An exposed protein surface poses a problem of balance: a binder must cover its greasy side chains while compensating any polar groups it takes away from water. The site considered here, a mixed patch of strands and loops, belongs to a Cry22Aa pesticidal crystal protein Ig-like domain-containing protein from an unclassified Bacteroidota organism. All structures and changes in binding below are computational predictions, not observations.

Target sequence: MKHCFNSFLGCLIVCLMISCNKTEDPSDTIQPFITMKGDNPVWIRVGEAYTEPGAHAWDVNELGDTISISNMLTIDNNVNTDIIGGYRVIYNVKDASGNEAKPVVRNVYVNIF

Starting binder, 79 residues: QNYKEELEEINERLLDIVDNPSPRYREDLEELYDDVEGFLDEARNDPDFDYSDPGYNKPAVIAQAEHNLQKIEELLAAA

Computed backbone of the complex, before any changes:
Amino acid sequence: MKHCFNSFLGCLIVCLMISCNKTEDPSDTIQPFITMKGDNPVWIRVGEAYTEPGAHAWDVNELGDTISISNMLTIDNNVNTDIIGGYRVIYNVKDASGNEAKPVVRNVYVNIF
Amino acid sequence: QNYKEELEEINERLLDIVDNPSPRYREDLEELYDDVEGFLDEARNDPDFDYSDPGYNKPAVIAQAEHNLQKIEELLAAA
Repeated sequence: MKHCFNSFLGCLIVCLMISCNKTEDPSDTIQPFITMKGDNPVWIRVGEAYTEPGAHAWDVNELGDTISISNMLTIDNNVNTDIIGGYRVIYNVKDASGNEAKPVVRNVYVNIF
Repeated sequence: QNYKEELEEINERLLDIVDNPSPRYREDLEELYDDVEGFLDEARNDPDFDYSDPGYNKPAVIAQAEHNLQKIEELLAAA
């Protein structure tokens, strides 16, 4: 072996930073997921109202059960029905362990028809 | 290349045909249909199309133009 990398103290620090005595609960790393309600894309005639259909947010617990975390969902909605164009409504959720879902996007098009 | 301005011009032409119908109504719709198809061909095949405006990026421009084609088809079917 070329050179013992890190002193004996370095090895102790790695051990003290220990995953070996704390088993991470697998559910602590499981990403939540989002299921949109309603259509994607949505077409709105300019000047007409847009009603956001919403989404459900889900997590998986230690037993493998799917549980609702929809109360933790955030919705970024910039739709302006007075201005023709494409809009992206973005859904995000972070569970209590800090795991983030992949963002989900609804495309909303405001158009002349 | 300004795909946003071209879409705006397409929208204005379509509204004018619909709101101010003439004896050429059907022919005007058919001509616009052909022009929108040419626009779509250009947009789909443009390797440099990466407009950063979310309302007028490549997928959004294509979606809006395809929607216009569908509306023109519906108008022609009803004519």

The binder's first helix rests on target I112 and F113, a loop lies by target I84 and G85, and the third helix crosses target W43, Y109 and N111. Each step alters the best design so far, called the baseline.

## Step 1: Positions 11, 14 and 60

The substitutions are N to F at position 11, L to F at 14 and A to P at 60. Binder N11 and L14 contact target I112, L14 also meets F113, and A60 grazes Y109. Predicted binding worsens sharply, and no reliable complex emerges. The rings may crowd the interface, or proline may disturb the third helix.

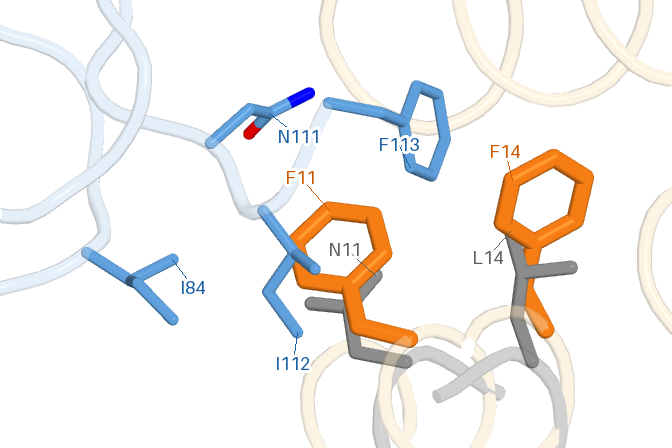
N to F at 11 and L to F at 14 near target I112 and F113, with old side chains gray, new ones orange and target residues blue. Only one of the repeated predictions is pictured each time, with dashes for its possible hydrogen bonds; the discussion ignores those that don't recur across predictions.

## Step 2: Positions 55, 60 and 67

This step makes G to Y at position 55, A to K at 60 and H to M at 67. Binder G55 and A60 make only glancing contact, while H67 lies against target W43 and N111 and hydrogen-bonds to the F113 backbone. The set is expected to lower affinity greatly, leaving the pose uncertain. Methionine cannot reproduce histidine's hydrogen bonding, which is one possible cause.

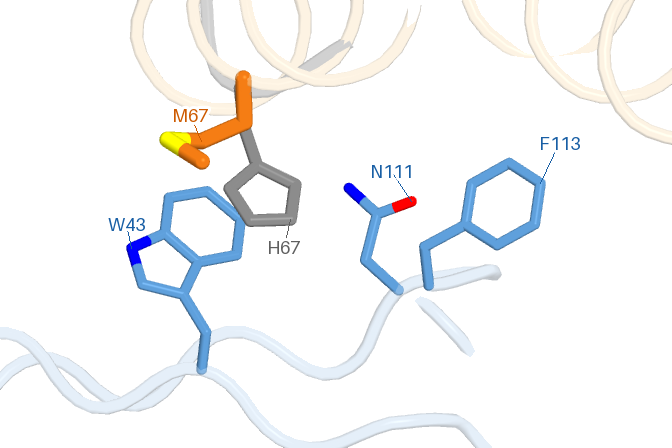
H to M at 67, overlaid on the baseline pose, with target W43, N111 and F113.

## Step 3: Positions 56, 59 and 63

Here the changes are Y to R at position 56, P to G at 59 and A to S at 63. Binder Y56 covers target G85 and hydrogen-bonds to the I84 backbone, P59 brushes Y109, and A63 sits against W43 and Y109. The variant is predicted to fall far below the baseline, without a dependable pose. Added polarity and flexibility may both weaken the packing.

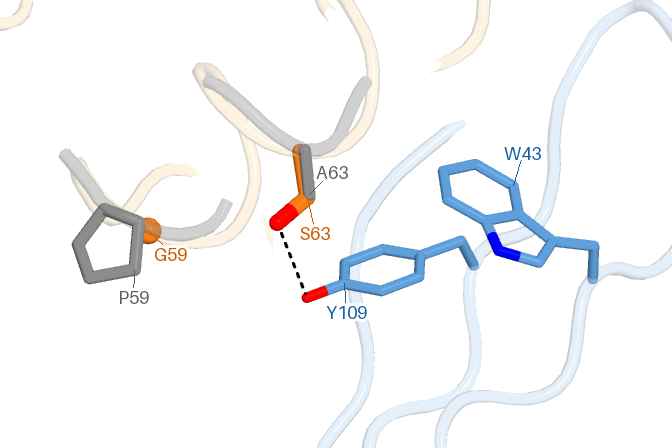
A to S at 63 and P to G at 59 beside target W43 and Y109.

## Step 4: Position 64

The sole substitution is Q to R at position 64, where glutamine nestles among target W43, G85 and Y109. Modelled binding deteriorates severely, and the binder finds no convincing placement. This change suffices by itself, probably because a long, charged side chain fits poorly into a partly aromatic enclosure.

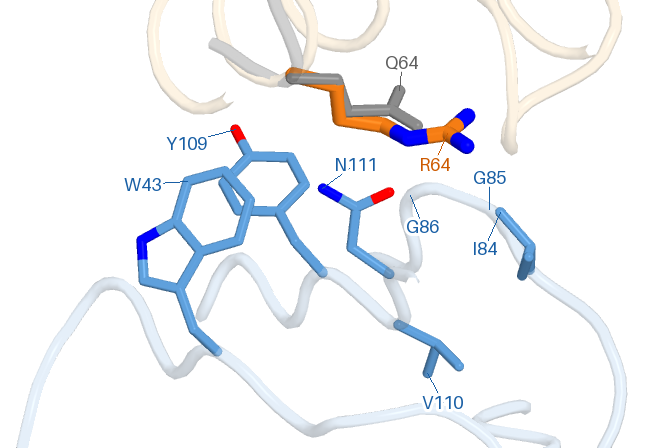
Q to R at 64 among target W43, G85, Y109 and N111.

## Step 5: Positions 14, 56 and 63

The binder receives L to N at position 14, Y to M at 56 and A to Q at 63. The old residues touch target I112 and F113, I84 and G85, and W43 and Y109, respectively. Expected affinity drops steeply, with no trustworthy structure. Every main contact region is altered, so the cause cannot be localized.

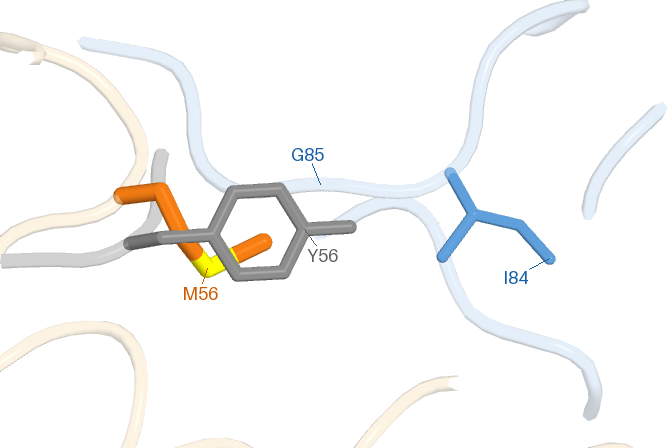
Y to M at 56, overlaid on the baseline pose, with target I84 and G85.

## Step 6: Positions 14, 15 and 54

Next come L to M at position 14, L to F at 15 and P to G at 54. Both leucines rest on target I112, L14 also on F113, and P54 skims G86 and R88. The variant trails the baseline badly in prediction, and its pose is unresolved. Preserving hydrophobicity may not be enough when side-chain shape and loop stiffness change.

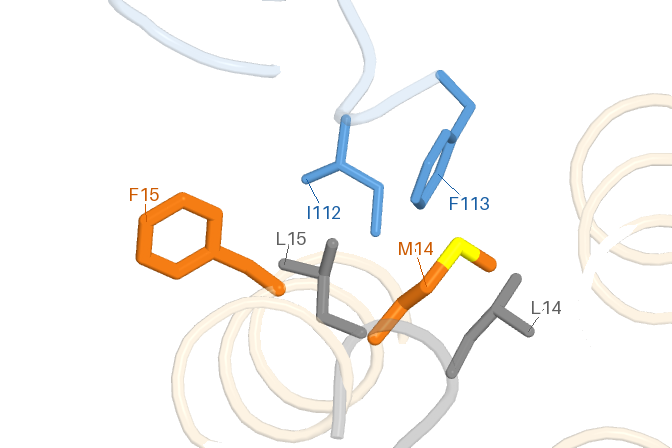
L to M at 14 and L to F at 15 against target I112 and F113.

## Step 7: Positions 11, 59 and 68

The set is N to D at position 11, P to K at 59 and N to Y at 68. Binder N11 meets target I112, while P59 and N68 just reach Y109 and N111, respectively. Computed binding is much worse, with no credible docking. A charge next to I112 could be costly, though it is not tested alone.

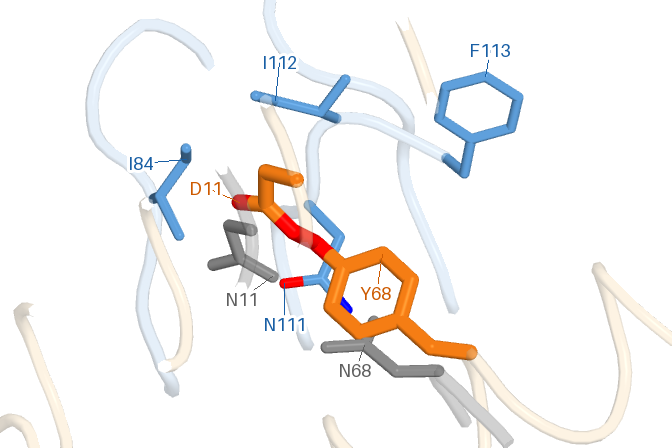
N to D at 11 and N to Y at 68 near target N111 and I112.

## Step 8: Positions 14, 56 and 60

This step combines L to E at position 14, Y to F at 56 and A to L at 60. Binder L14 covers target I112 and F113, Y56 bonds to the I84 backbone, and A60 is at the edge of Y109. A large loss of affinity is expected, and no firm pose results. Placing a carboxylate against nonpolar side chains is a plausible cause.

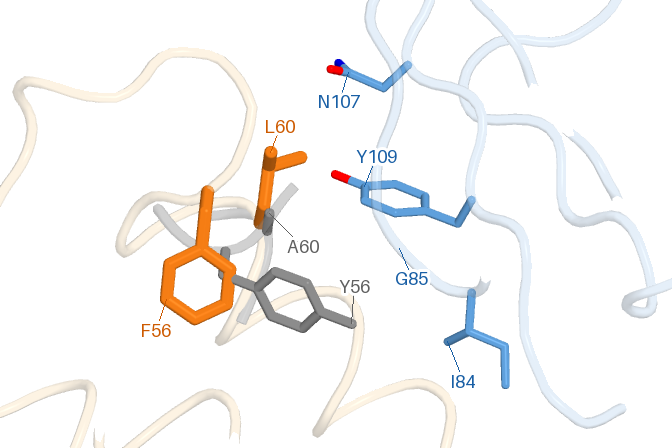
Y to F at 56 and A to L at 60, overlaid on the baseline pose, with target I84, G85 and Y109.

## Step 9: Positions 15, 63 and 64

The substitutions are L to F at position 15, A to I at 63 and Q to M at 64. Binder L15 contacts target I112, while A63 and Q64 share W43 and Y109. The design is predicted to underperform the baseline by a wide margin and lacks a reliable pose. Branched isoleucine may need more room than position 63 offers.

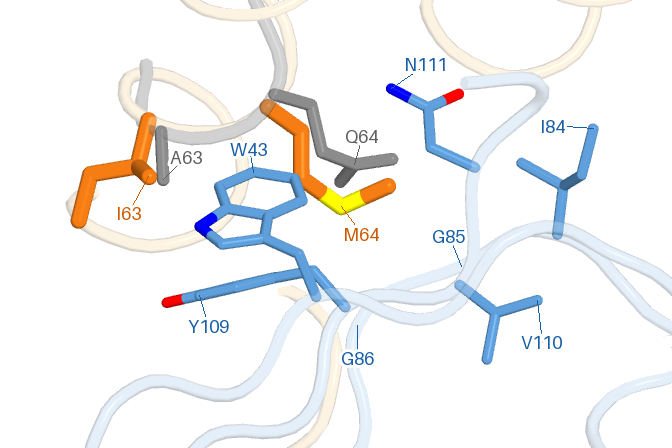
Q to M at 64 and A to I at 63 near target W43 and Y109.

## Step 10: Position 60

The only change is A to E at position 60, where alanine makes marginal contact with target Y109. Predicted binding improves greatly, and the variant becomes the baseline.

Binder E60 forms a salt bridge with target R88, hydrogen-bonds to N107 and lies against Y109. Pairing with the arginine probably explains much of the gain. The interface also shifts: binder Y56 trades its hydrogen bond to the target I84 backbone for one to G86, Q64 bonds there too while leaving W43, and L14 slips off F113.

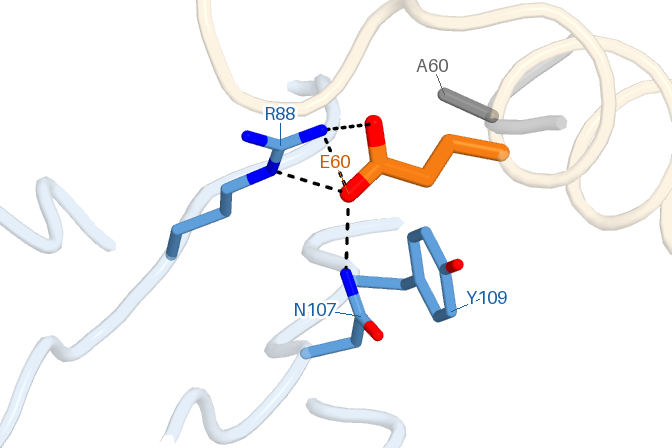
A to E at 60 with target R88, N107 and Y109.

## Step 11: Positions 14, 60 and 71

Here the changes are L to F at position 14, E to Q at 60 and K to F at 71. Binder L14 touches target I112, E60 pairs with R88, and K71 leans on F113. These are expected to reduce affinity drastically, leaving no settled pose. Neutral glutamine cannot keep the salt bridge, although the new rings may contribute to the loss.

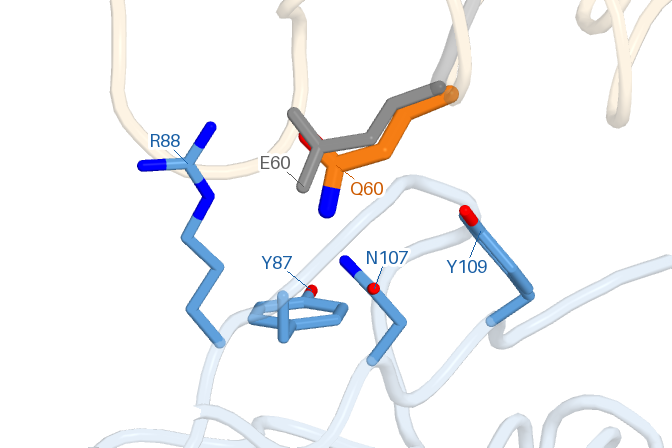
E to Q at 60, overlaid on the baseline pose, with target R88, N107 and Y109.

## Step 12: Positions 55, 56 and 63

This step makes G to L at position 55, Y to Q at 56 and A to Q at 63. Binder G55 skims target G86 through R88, Y56 covers G85 and bonds to G86, and A63 meets Y109. The result stands far below the baseline in prediction, with its placement in doubt. Losing the ring at 56 or crowding 63 could be responsible.

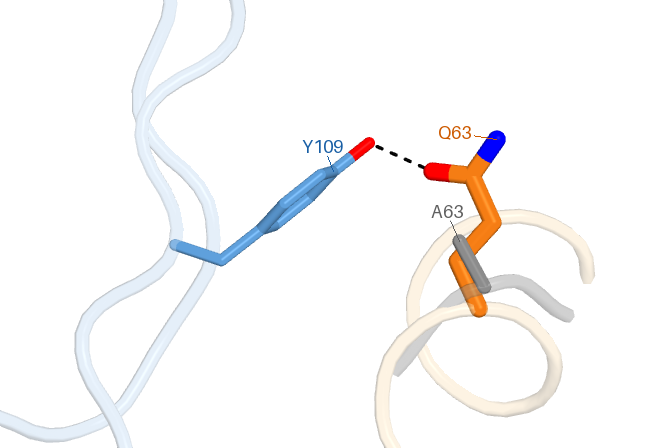
A to Q at 63 beside target Y109.

## Step 13: Positions 11, 15 and 60

The set is N to D at position 11, L to D at 15 and E to D at 60. Binder N11 now contacts target I84, L15 contacts I112, and E60 engages R88, N107 and Y109. Modelled binding worsens greatly, and no dependable complex forms. Charges facing the target's isoleucines are likely suspects, since burial would strip them of water.

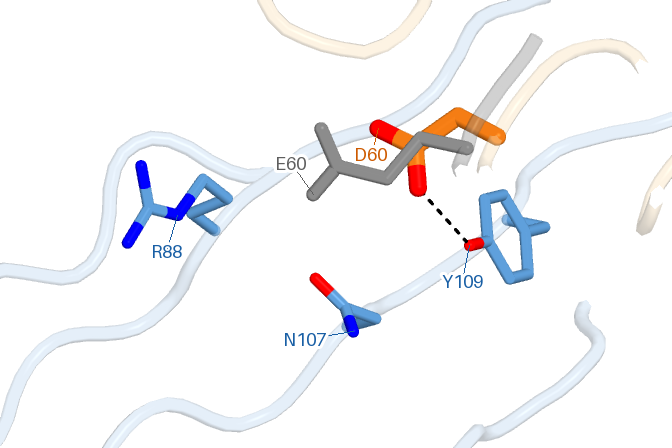
E to D at 60 with target R88, N107 and Y109.

## Step 14: Positions 55, 56 and 64

The binder receives G to H at position 55, Y to F at 56 and Q to L at 64. G55 has only fleeting contacts. Y56 and Q64 both hydrogen-bond to the target G86 backbone and rest on G85 and Y109, respectively. Affinity is expected to rise, and all three substitutions enter the baseline.

Binder H55 bonds to target G86, including backbone to backbone, and lies against Y87. F56 covers target I84 and G85, while L64 contacts G85, Y109 and N111, with a backbone hydrogen bond to the last. Binder L14 and L15 now reach target F113, though E60 loses N107. Position 55 appears to take over the polar work, allowing nonpolar packing at 56 and 64, but individual contributions are unknown.

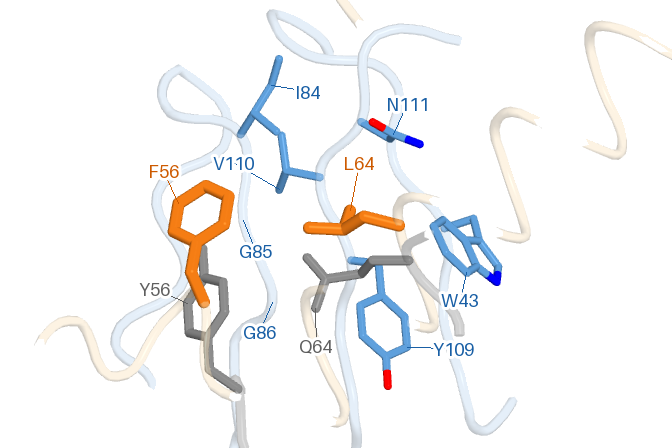
Q to L at 64 and Y to F at 56 near target I84, G85, Y109 and N111.

## Step 15: Positions 8, 60 and 68

Next come E to L at position 8, E to D at 60 and N to D at 68. Binder E8 has no lasting target contact, E60 is by now steadily touching only target G86, and N68 hydrogen-bonds to N111. The variant is predicted to outperform the baseline and replaces it.

Binder D60 forms a salt bridge with target R88 and touches G86 and Y109. D68 keeps the bond to N111, and L8 stays clear of the target. Elsewhere, binder N11 bonds to target N111, P54 makes a backbone bond to R88, and L64 reaches W43. The shorter acid may suit this pose, though no substitution is isolated. Its presence in step 13 shows how companions and context can change a result.

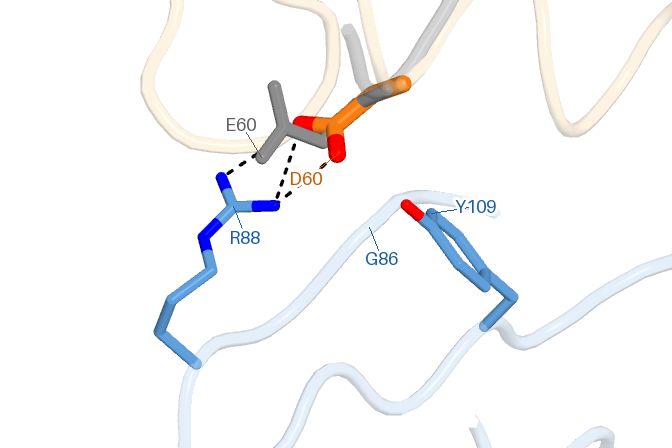
E to D at 60 with target G86, R88 and Y109.

## Step 16: Position 55

The single substitution is H to N at position 55, where histidine bonds to the target G86 backbone and rests on Y87. Predicted binding holds about level, and the baseline retains histidine. Asparagine makes the same contacts, suggesting that hydrogen-bond geometry matters more here than the ring.

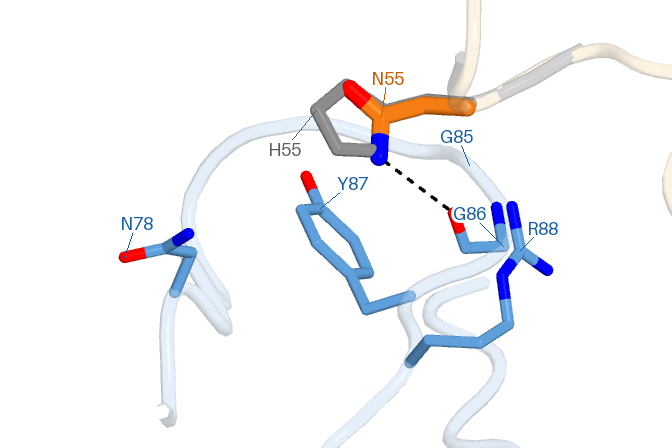
H to N at 55 beside target G86 and Y87.

## Step 17: Positions 18, 54 and 64

The changes are V to L at position 18, P to D at 54 and L to Q at 64. Binder V18 touches target F113, P54 makes a backbone bond to R88, and L64 contacts W43, G85, Y109 and N111. Expected affinity falls sharply, so the baseline stands.

Binder L18 and D54 preserve their predecessors' contacts, but Q64 keeps only target W43 and G85. Binder N11 also loses its bond to target N111, and A63 leaves W43. Poorer packing at 64 is a likely cause, though the other substitutions may share in it.

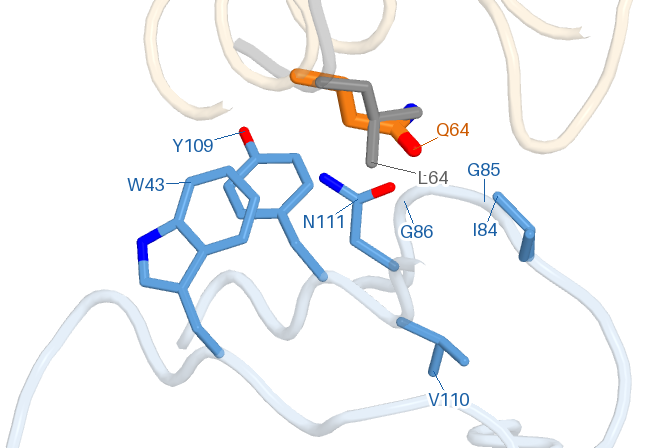
L to Q at 64 among target W43, G85, Y109 and N111.

## What the target asks of a binder

The best design comes from step 15 and carries L8, H55, F56, D60, L64 and D68. It is predicted to bind far better than the starting design, with a confidently modelled interface.

Final sequence: QNYKEELLEINERLLDIVDNPSPRYREDLEELYDDVEGFLDEARNDPDFDYSDPHFNKPDVIALAEHDLQKIEELLAAA

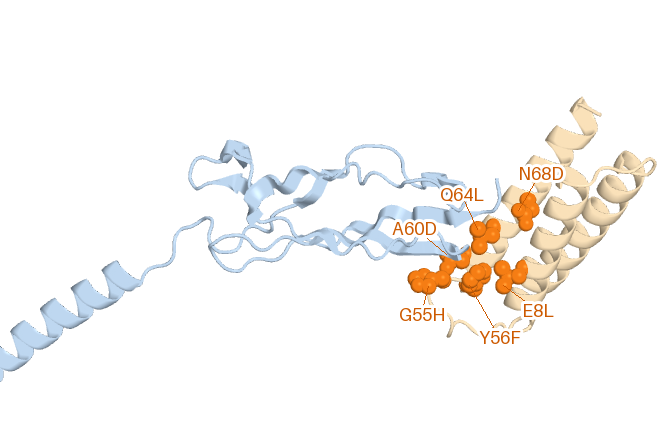
The final complex, with the target pale blue, the binder pale orange and side chains that differ from the start as orange spheres.

The predictions favor an acid at binder position 60, within reach of target R88; this is the only gain traced to a single substitution. They favor leucine at 64 and a small alanine at 63 against target W43 and Y109. In the binder loop, histidine or asparagine at 55 satisfies the target G86 backbone, while phenylalanine at 56 covers I84 and G85. Binder L14, L15 and V18 supply aliphatic packing for target I112 and F113, with K71 also against F113. Polar N11, H67 and D68 provide hydrogen bonds to target N111.

The clearest thing to avoid is arginine at 64. Polar or bulkier replacements at 14 and 15, larger residues at 63 and loss of the acid at 60 also look unfavorable, although each is tested only alongside other changes.